# A minibinder along a strand of XylG

The starting design is a 94-residue minibinder that lays its first strand alongside a strand of XylG, a bacterial D-xylose transport ATP-binding protein.

Target sequence: MSWLLEMKNITKTFGTVKAVDNISLRLNAGEVVSICGENGSGKSTLMKVLCGIYPHGSYDGEIIFAGETLKPNHIRDTERKGIAIIHQELALVKHLSVLENIFLGAEISRYGLLDYETMTLRCQKLLAQVNLTISPDTRVGDLGLGQQQLVEIAKALNKQVRLLILDEPTASLTEQETAILLDIIRDLQAHGIACIYISHKLNEVKAISDTICVALLNK

Starting binder: DEEEEESEDIIEFAIELFERIKELIKDLGLKRLRNVIIYFSPGGNKVEEVIVYYYDKDGKDRYINLDLSGYDSLTIDDIIELVKDKLKKKLRKQ

The two are predicted to dock like this:
């Protein structure tokens, strides 16, 4: 069996403190792996290594993604490979519309002009995927925080994602919005997209995960 | 009450297993347990894999990997015996 992702013996040290100490993680395409552990277990540090926030050379170990060794210098390098992270904090431009946020930096053009017709149709499809019945022209700042989180996910899905990392994604969601998110993850899985789900909420972890990874350090 | 208790079973099981492995590392004369990674089946009903990272007697980084997917449901005692056997086998090869 070949893995979509292998993180092999990752160690990340800050001064004399090993924030991540010889940790390995693996998953296949279409797999949902949850990561659980106490605060300080290195979950966020491990994901920051994976997505390139902590660059190659600043950690020990090896990352293999889709059969190739990753040596990222920043988050853009991993995004080009199809790795996206949804942080707990929102990164949307609140004065722009939903459509404008989703296509920021990914605008569709035809004959040198912006193709709003194509972008609108695709935006509507993306909004349907995240179960949002809002106009693409809606101002993001007018949405509730849960709706803004779902727009953030739609923005990530507009890219060619192969691995989606969700870091505590339900912190600001209602129970209903959480159920919608979990259904979205199941749909992504059915389409071959792998997910890493980081949460301390065991009911969610049990509901969505193919594998639950618990990492414990001897401090 | 019962629902909350079930929700925390995975973490409590993992902590108990970790502490038992820590004692086992000490009892076998190994230098120090470093970390344990535990993979659970969907829903958290059984343990699929345990990876134990430790320092051996000479302070060298070592690990063992137990594939438990072929078992139905193991108790902590069962898993500890398998970990113990795997560690002893690795010690004989040193």
């Amino acid at each position: 069996m070949s893995w979509l992702l292998e993180m092999k013996n990752i160690t990340k040290t800050f001064g004399t403190v090993k924030a991540v100490d010889n940790i390995s993680l693996r998953l296949n395409a279409g797999e949902v792996v949850s990561i659980c552990g106490e605060n300080g277990s290195g979950k966020s540090t491990l994901m920051k290594v994976l997505c390139g926030i902590y660059p190659h050379g600043s950690y020990d170990g090896e990352i293999i993604f889709a059969g190739e060794t990753l040596k990222p210098n920043h988050i853009r390098d991993t995004e080009r490979k199809g790795i996206a992270i949804i942080h707990q904090e929102l990164a949307l431009v609140k004065h722009l519309s939903v459509l404008e946020n989703i296509f920021l930096g990914a605008e569709i053009s035809r004959y040198g002009l912006l193709d709003y017709e194509t972008m609108t149709l695709r935006c509507q499809k993306l909004l349907a995927q995240v179960n949002l019945t809002i106009s693409p022209d809606t101002r993001v700042g007018d949405l509730g925080l849960g709706q803004q989180q779902l727009v953030e996910i739609a923005k990530a899905l507009n890219k060619q994602v192969r691995l989606l990392i969700l870091d505590e994604p339900t912190a600001s969601l209602t129970e209903q919005e959480t159920a919608i998110l979990l259904d979205i993850i199941r749909d992504l899985q059915a389409h071959g997209i792998a997910c890493i789900y980081i949460s301390h909420k065991l009911n969610e972890v049990k509901a969505i995960s193919d594998t639950i990874c618990v990492a414990l350090l001897n401090k | 009450d019962e629902e909350e208790e079930e929700s925390e079973d995975i973490i409590e099981f993992a902590i108990e297993l970790f502490e038992r492995i820590k004692e086992l590392i000490k009892d076998l004369g190994l230098k120090r347990l470093r970390n344990v990674i535990i993979y659970f089946s969907p829903g958290g009903n059984k343990v699929e894999e345990v990876i134990v990272y430790y320092y051996d007697k000479d302070g060298k980084d070592r690990y063992i990997n137990l594939d438990l997917s072929g078992y139905d449901s193991l108790t902590i005692d069962d898993i500890i015996e398998l970990v113990k056997d795997k560690l002893k086998k690795k010690l004989r090869k040193q």

All structures and mutation effects here are inferred from computational predictions, with nothing measured.

Binder residues R34, V36, I38 and F40 pair through backbone hydrogen bonds with target N218, L216, V214 and I212. The binder's first helix rests against target L202, K206, V214 and L216, while its second strand reaches target N22, S24 and R26.

## The first helix and the paired strand

I11E, in the first helix, is predicted to be tolerated. The isoleucine leans on target L202, whereas the glutamate finds no lasting partner. A salt bridge appears between binder E6 and target K206, which may offset the lost hydrophobic contact. The starting design remains the running best.

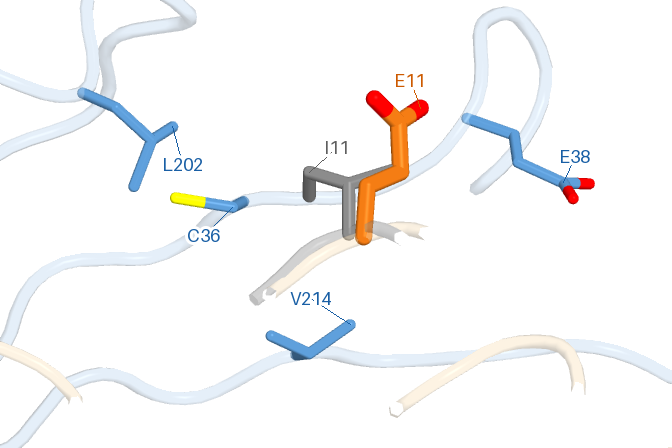
I11E near target L202 and V214, with the old side chain gray, the new one orange and target residues blue. Each close-up shows one of several predicted models, with close polar atoms joined by dashes; the text goes by what most predictions agree on, which may be fewer bonds.

The variant combining L33V, I38V and E49F scores far below the running best and is dropped. Beforehand, binder L33 and I38 hydrogen-bond through their backbones to target N218 and V214, and E49 on the second strand forms a salt bridge with target R26. Phenylalanine cannot keep that charge pair, but the variant cannot be reliably placed on the target, so the cause stays uncertain.

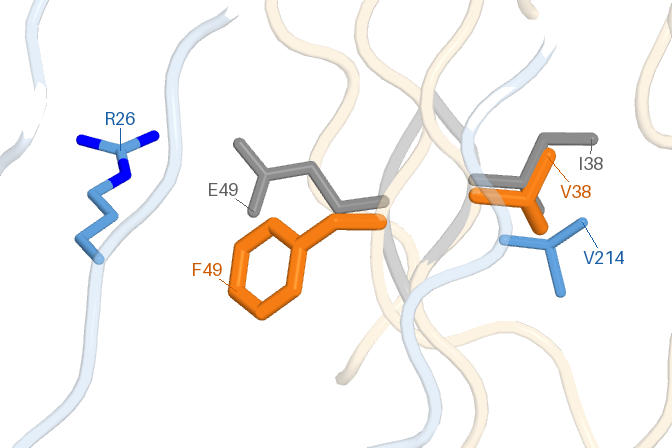
I38V and E49F, shown with target R26 and V214.

Together, I15L and S41D score about level with the running best and are not kept. Helix position 15 only grazes target L216, with leucine also brushing E38. On the first strand, serine and aspartate at 41 both stay at the fringe of target D210 and I212.

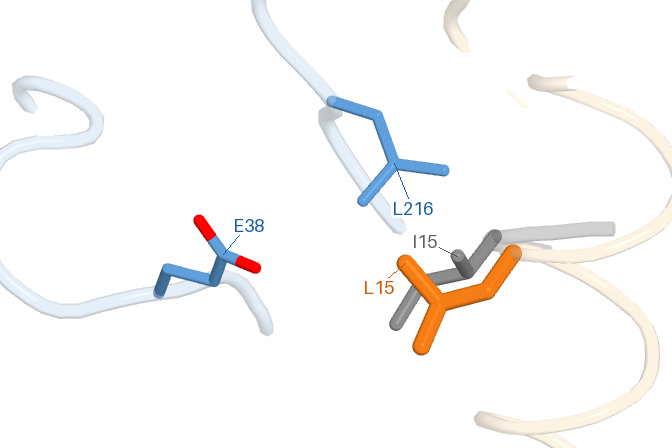
I15L beside target E38 and L216.

P42N, in the loop after the first strand, is expected to help and joins the running best. Proline sits against target D210, while asparagine hardly reaches it, so no new contact explains the gain. Possibly the end of the strand settles better without proline's rigid ring.

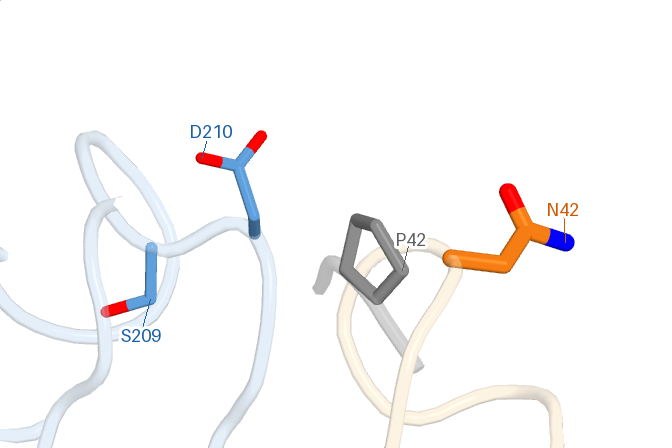
P42N next to target S209 and D210.

## The binder's sheet, facing target N22 and V214

The combination of I15K, I37T and Y53N is predicted to be advantageous, and all three are carried forward. Position 15 still just skims target L216, and threonine at 37 loosens the contact that isoleucine makes with target I23. On the second strand, tyrosine 53 hydrogen-bonds to the backbone of target N22; the shorter asparagine also lies against N22 and bonds to it. Binder N35 gains a hydrogen bond to the backbone of target D21. Smaller polar residues may fit this polar patch better, though no single mutation can take the credit.

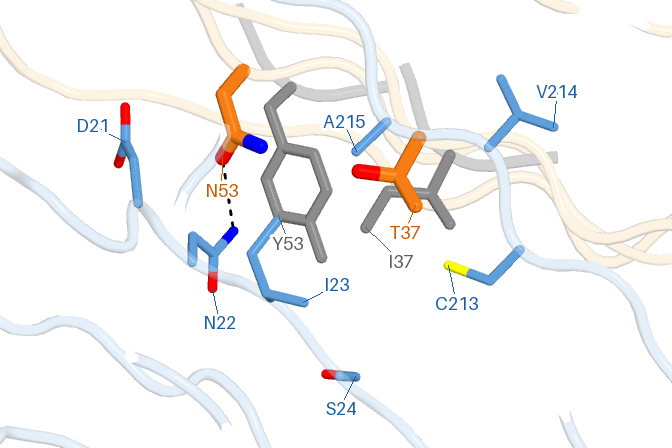
I37T and Y53N among target D21 to S24 and C213 to A215.

Pairing I11V with I38K is expected to hurt badly, so the running best stands. Binder I11 now nestles against both L202 and V214 of the target, but valine retains only a faint contact with L202. Lysine at 38 keeps the backbone bond to target V214. Placing a charge by this hydrophobic surface is a plausible cost, as is the thinner helix packing.

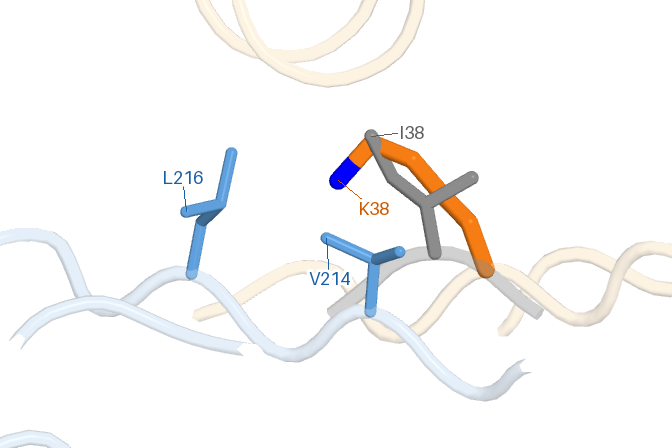
I38K alongside target V214 and L216.

N53E alone scores below the running best and is discarded. Glutamate still touches target N22 and hydrogen-bonds to it, so the contacts do not account for the drop. Its negative charge may be unwelcome near target D21.

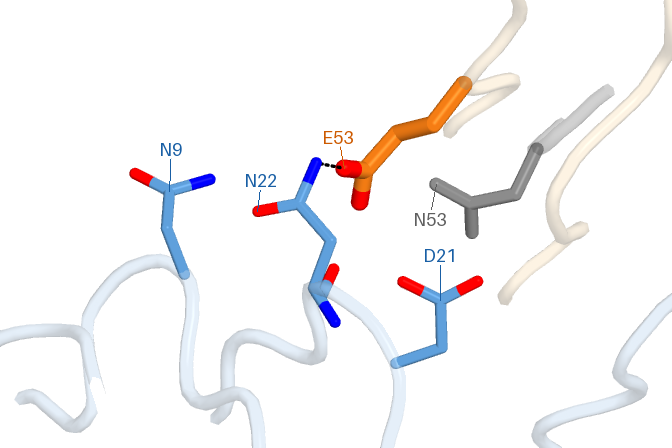
N53E with target N9, D21 and N22.

A variant carrying E16R, I38V and Y63Q is predicted to be tolerated, leaving the running best unchanged. Helix position 16 does not engage the target with either residue, and position 63 on the third strand stays peripheral, near target N9. Valine at 38 preserves the backbone bond to target V214, and binder I10 picks up contact with target L202. A smaller hydrophobic residue therefore seems acceptable at 38, which shifts suspicion for the earlier loss toward L33V or E49F.

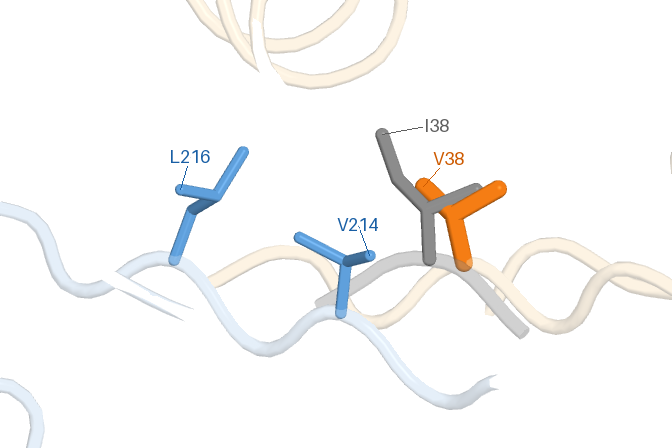
I38V beside target V214 and L216.

N53F is predicted to be severely damaging and is not kept. The ring still lies against target N22 but cannot make asparagine's hydrogen bond. Since the original tyrosine is similarly bulky and does form a bond here, the missing polar group probably contributes.

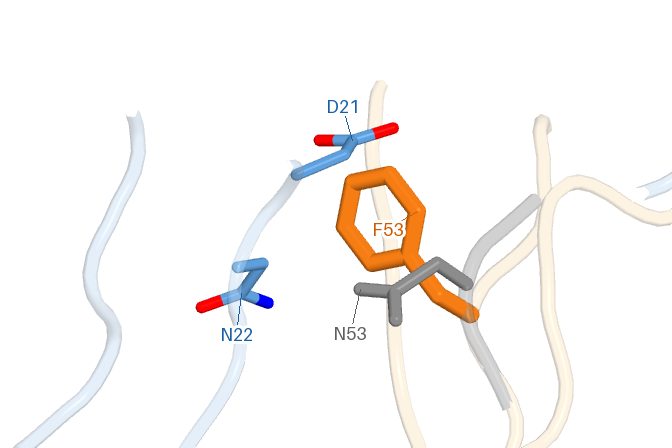
N53F facing target D21 and N22.

## Around target L217 and N218

R32Y, at the start of the first strand, scores about the same as the running best, which keeps its arginine. Hydrogen bonds to the backbone of target N218 and K219 give way to a ring resting on N218. One kind of contact apparently substitutes for the other at this edge.

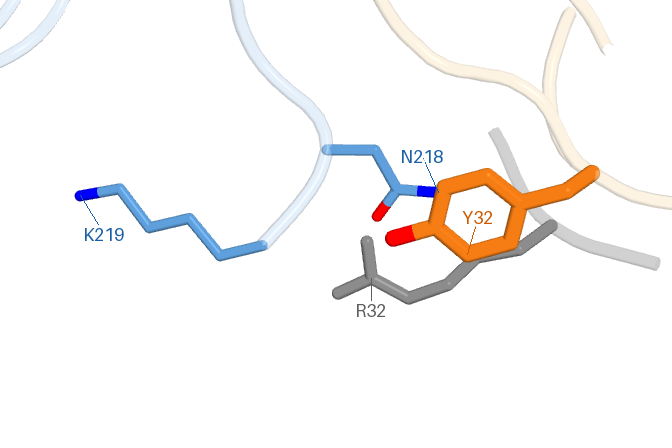
R32Y near target N218 and K219.

Introducing N35Y, V36F and I38V together is expected to hurt, and none is retained. Binder N35 hydrogen-bonds to target D21, including its backbone, and touches L217. Tyrosine trades those bonds for wider contact with target I23 and A215 to L217. The backbone pairing at 36 and 38 survives, but binder I11 loses target L202 and binder K22 loses its bond to target N218. The added bulk may nudge the helix away.

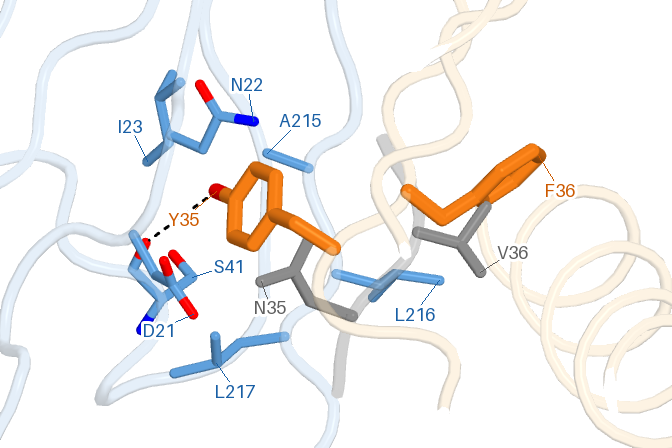
N35Y and V36F amid target D21 to I23 and A215 to L217.

## From target D21 to E31

N35H with N53L scores below the running best and is set aside. Histidine at 35 contacts target I23 and L217 without bonding to D21, and leucine at 53 touches target N22 without bonding to it. Both mutations remove hydrogen bonds from the same patch, suggesting that packing alone is a poor replacement, though their shares cannot be separated.

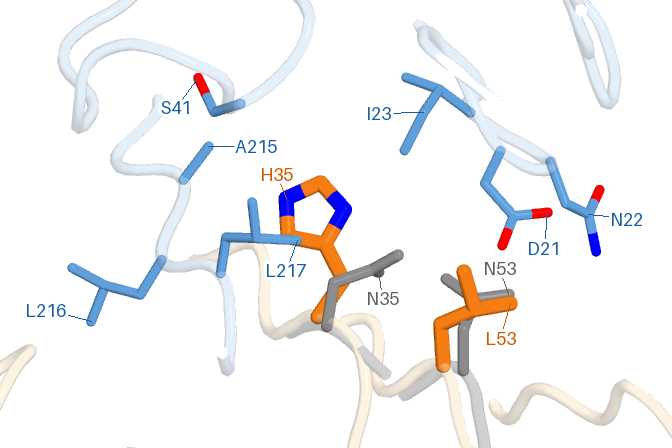
N35H and N53L with target D21, N22, I23 and L217.

Y39I plus S41K, both on the first strand, scores above the running best and takes its place. Isoleucine at 39 keeps contact with target C213 while giving up tyrosine's hydrogen bond to the backbone of target S24. Where serine 41 merely brushes target D210, lysine forms a salt bridge with target E31 and lies along T211, hydrogen-bonding to it. Lysine's reach and charge offer an attractive explanation, but Y39I may contribute too.

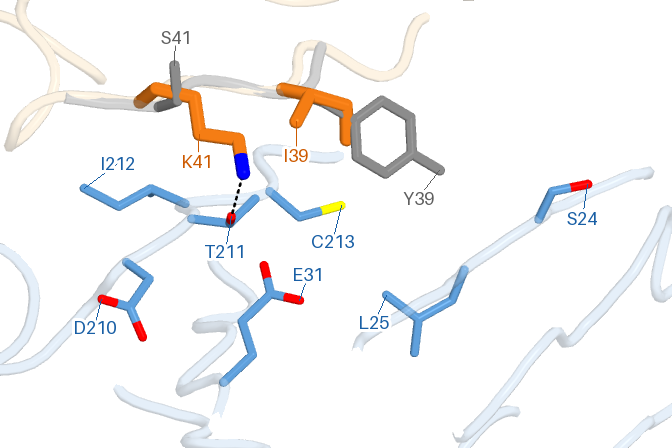
Y39I and S41K with target S24, E31, T211 and C213.

N53H is expected to hurt greatly, so asparagine stays. Histidine rests against target D21, giving up both the packing and the hydrogen bond with N22, and binder I11 loses contact with target V214. Polarity alone seems insufficient here; the shape of the side chain probably matters as well.

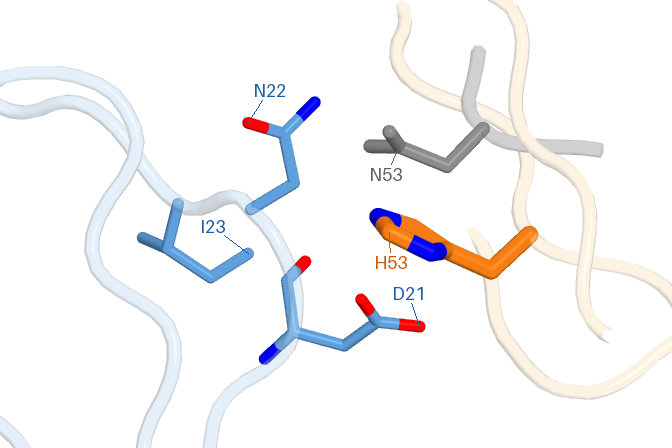
N53H beside target D21, N22 and I23.

## The helix face over target L202 and L216

The variant with I11L, F18Y and Y55F is predicted to be highly damaging and is rejected. Leucine at 11 holds target L202 but loses V214. Tyrosine at 18 keeps phenylalanine's contacts with target L216 to N218 and adds hydrogen bonds to L217 and N218. On the second strand, position 55 loses its slight contact with target K18, and the salt bridge from binder D61 to K18 disappears. The new hydrogen bonds do not rescue this combination, and which mutation does the harm is unresolved.

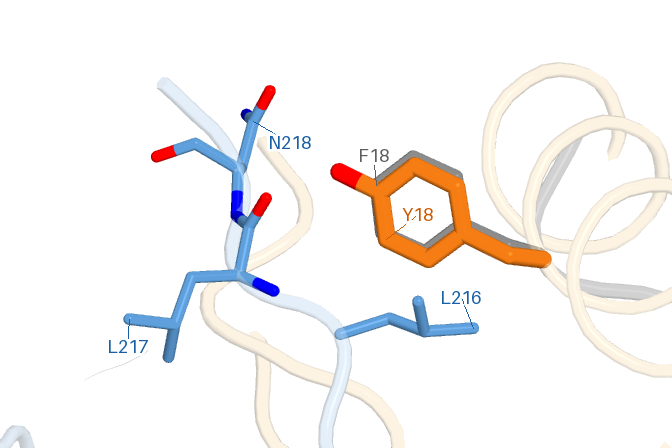
F18Y against target L216, L217 and N218.

## What this surface asks of a binder

The best design overall carries I15K, I37T, Y39I, S41K, P42N and Y53N. It scores far above the start, and its interface is predicted with confidence.

Final binder: DEEEEESEDIIEFAKELFERIKELIKDLGLKRLRNVTIIFKNGGNKVEEVIVNYYDKDGKDRYINLDLSGYDSLTIDDIIELVKDKLKKKLRKQ

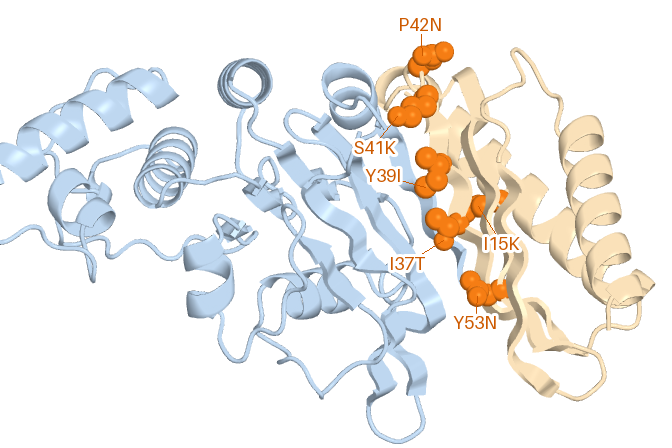
The whole final complex, with the target pale blue, the binder pale orange and side chains that differ from the start as orange spheres.

The predictions favor a binder whose backbone at 34, 36, 38 and 40 pairs with the target from I212 to N218. Binder I11, A14, F18 and F40 cover the hydrophobic surface formed by target L202, V214 and L216. Position 38 appears to suit isoleucine or valine. Isoleucine is the safest choice at 11, although glutamate is tolerated in the starting design.

The clearest side-chain preference is for a small, neutral hydrogen-bonding residue at 53, facing target N22: asparagine scores above glutamate and far above phenylalanine or histidine. Asparagine also beats proline at 42 and seems well suited at 35, facing target D21. Around the rim, the favored design pairs binder R34, K41, E49 and D61 with target D21, E31, R26 and K18, respectively.

The changes to avoid are those that sacrifice the hydrogen bonds at 35 and 53. Lysine at 38, aromatic bulk at 35 and 36, and loss of the rim's salt bridges also look risky, although that evidence comes only from variants with several mutations.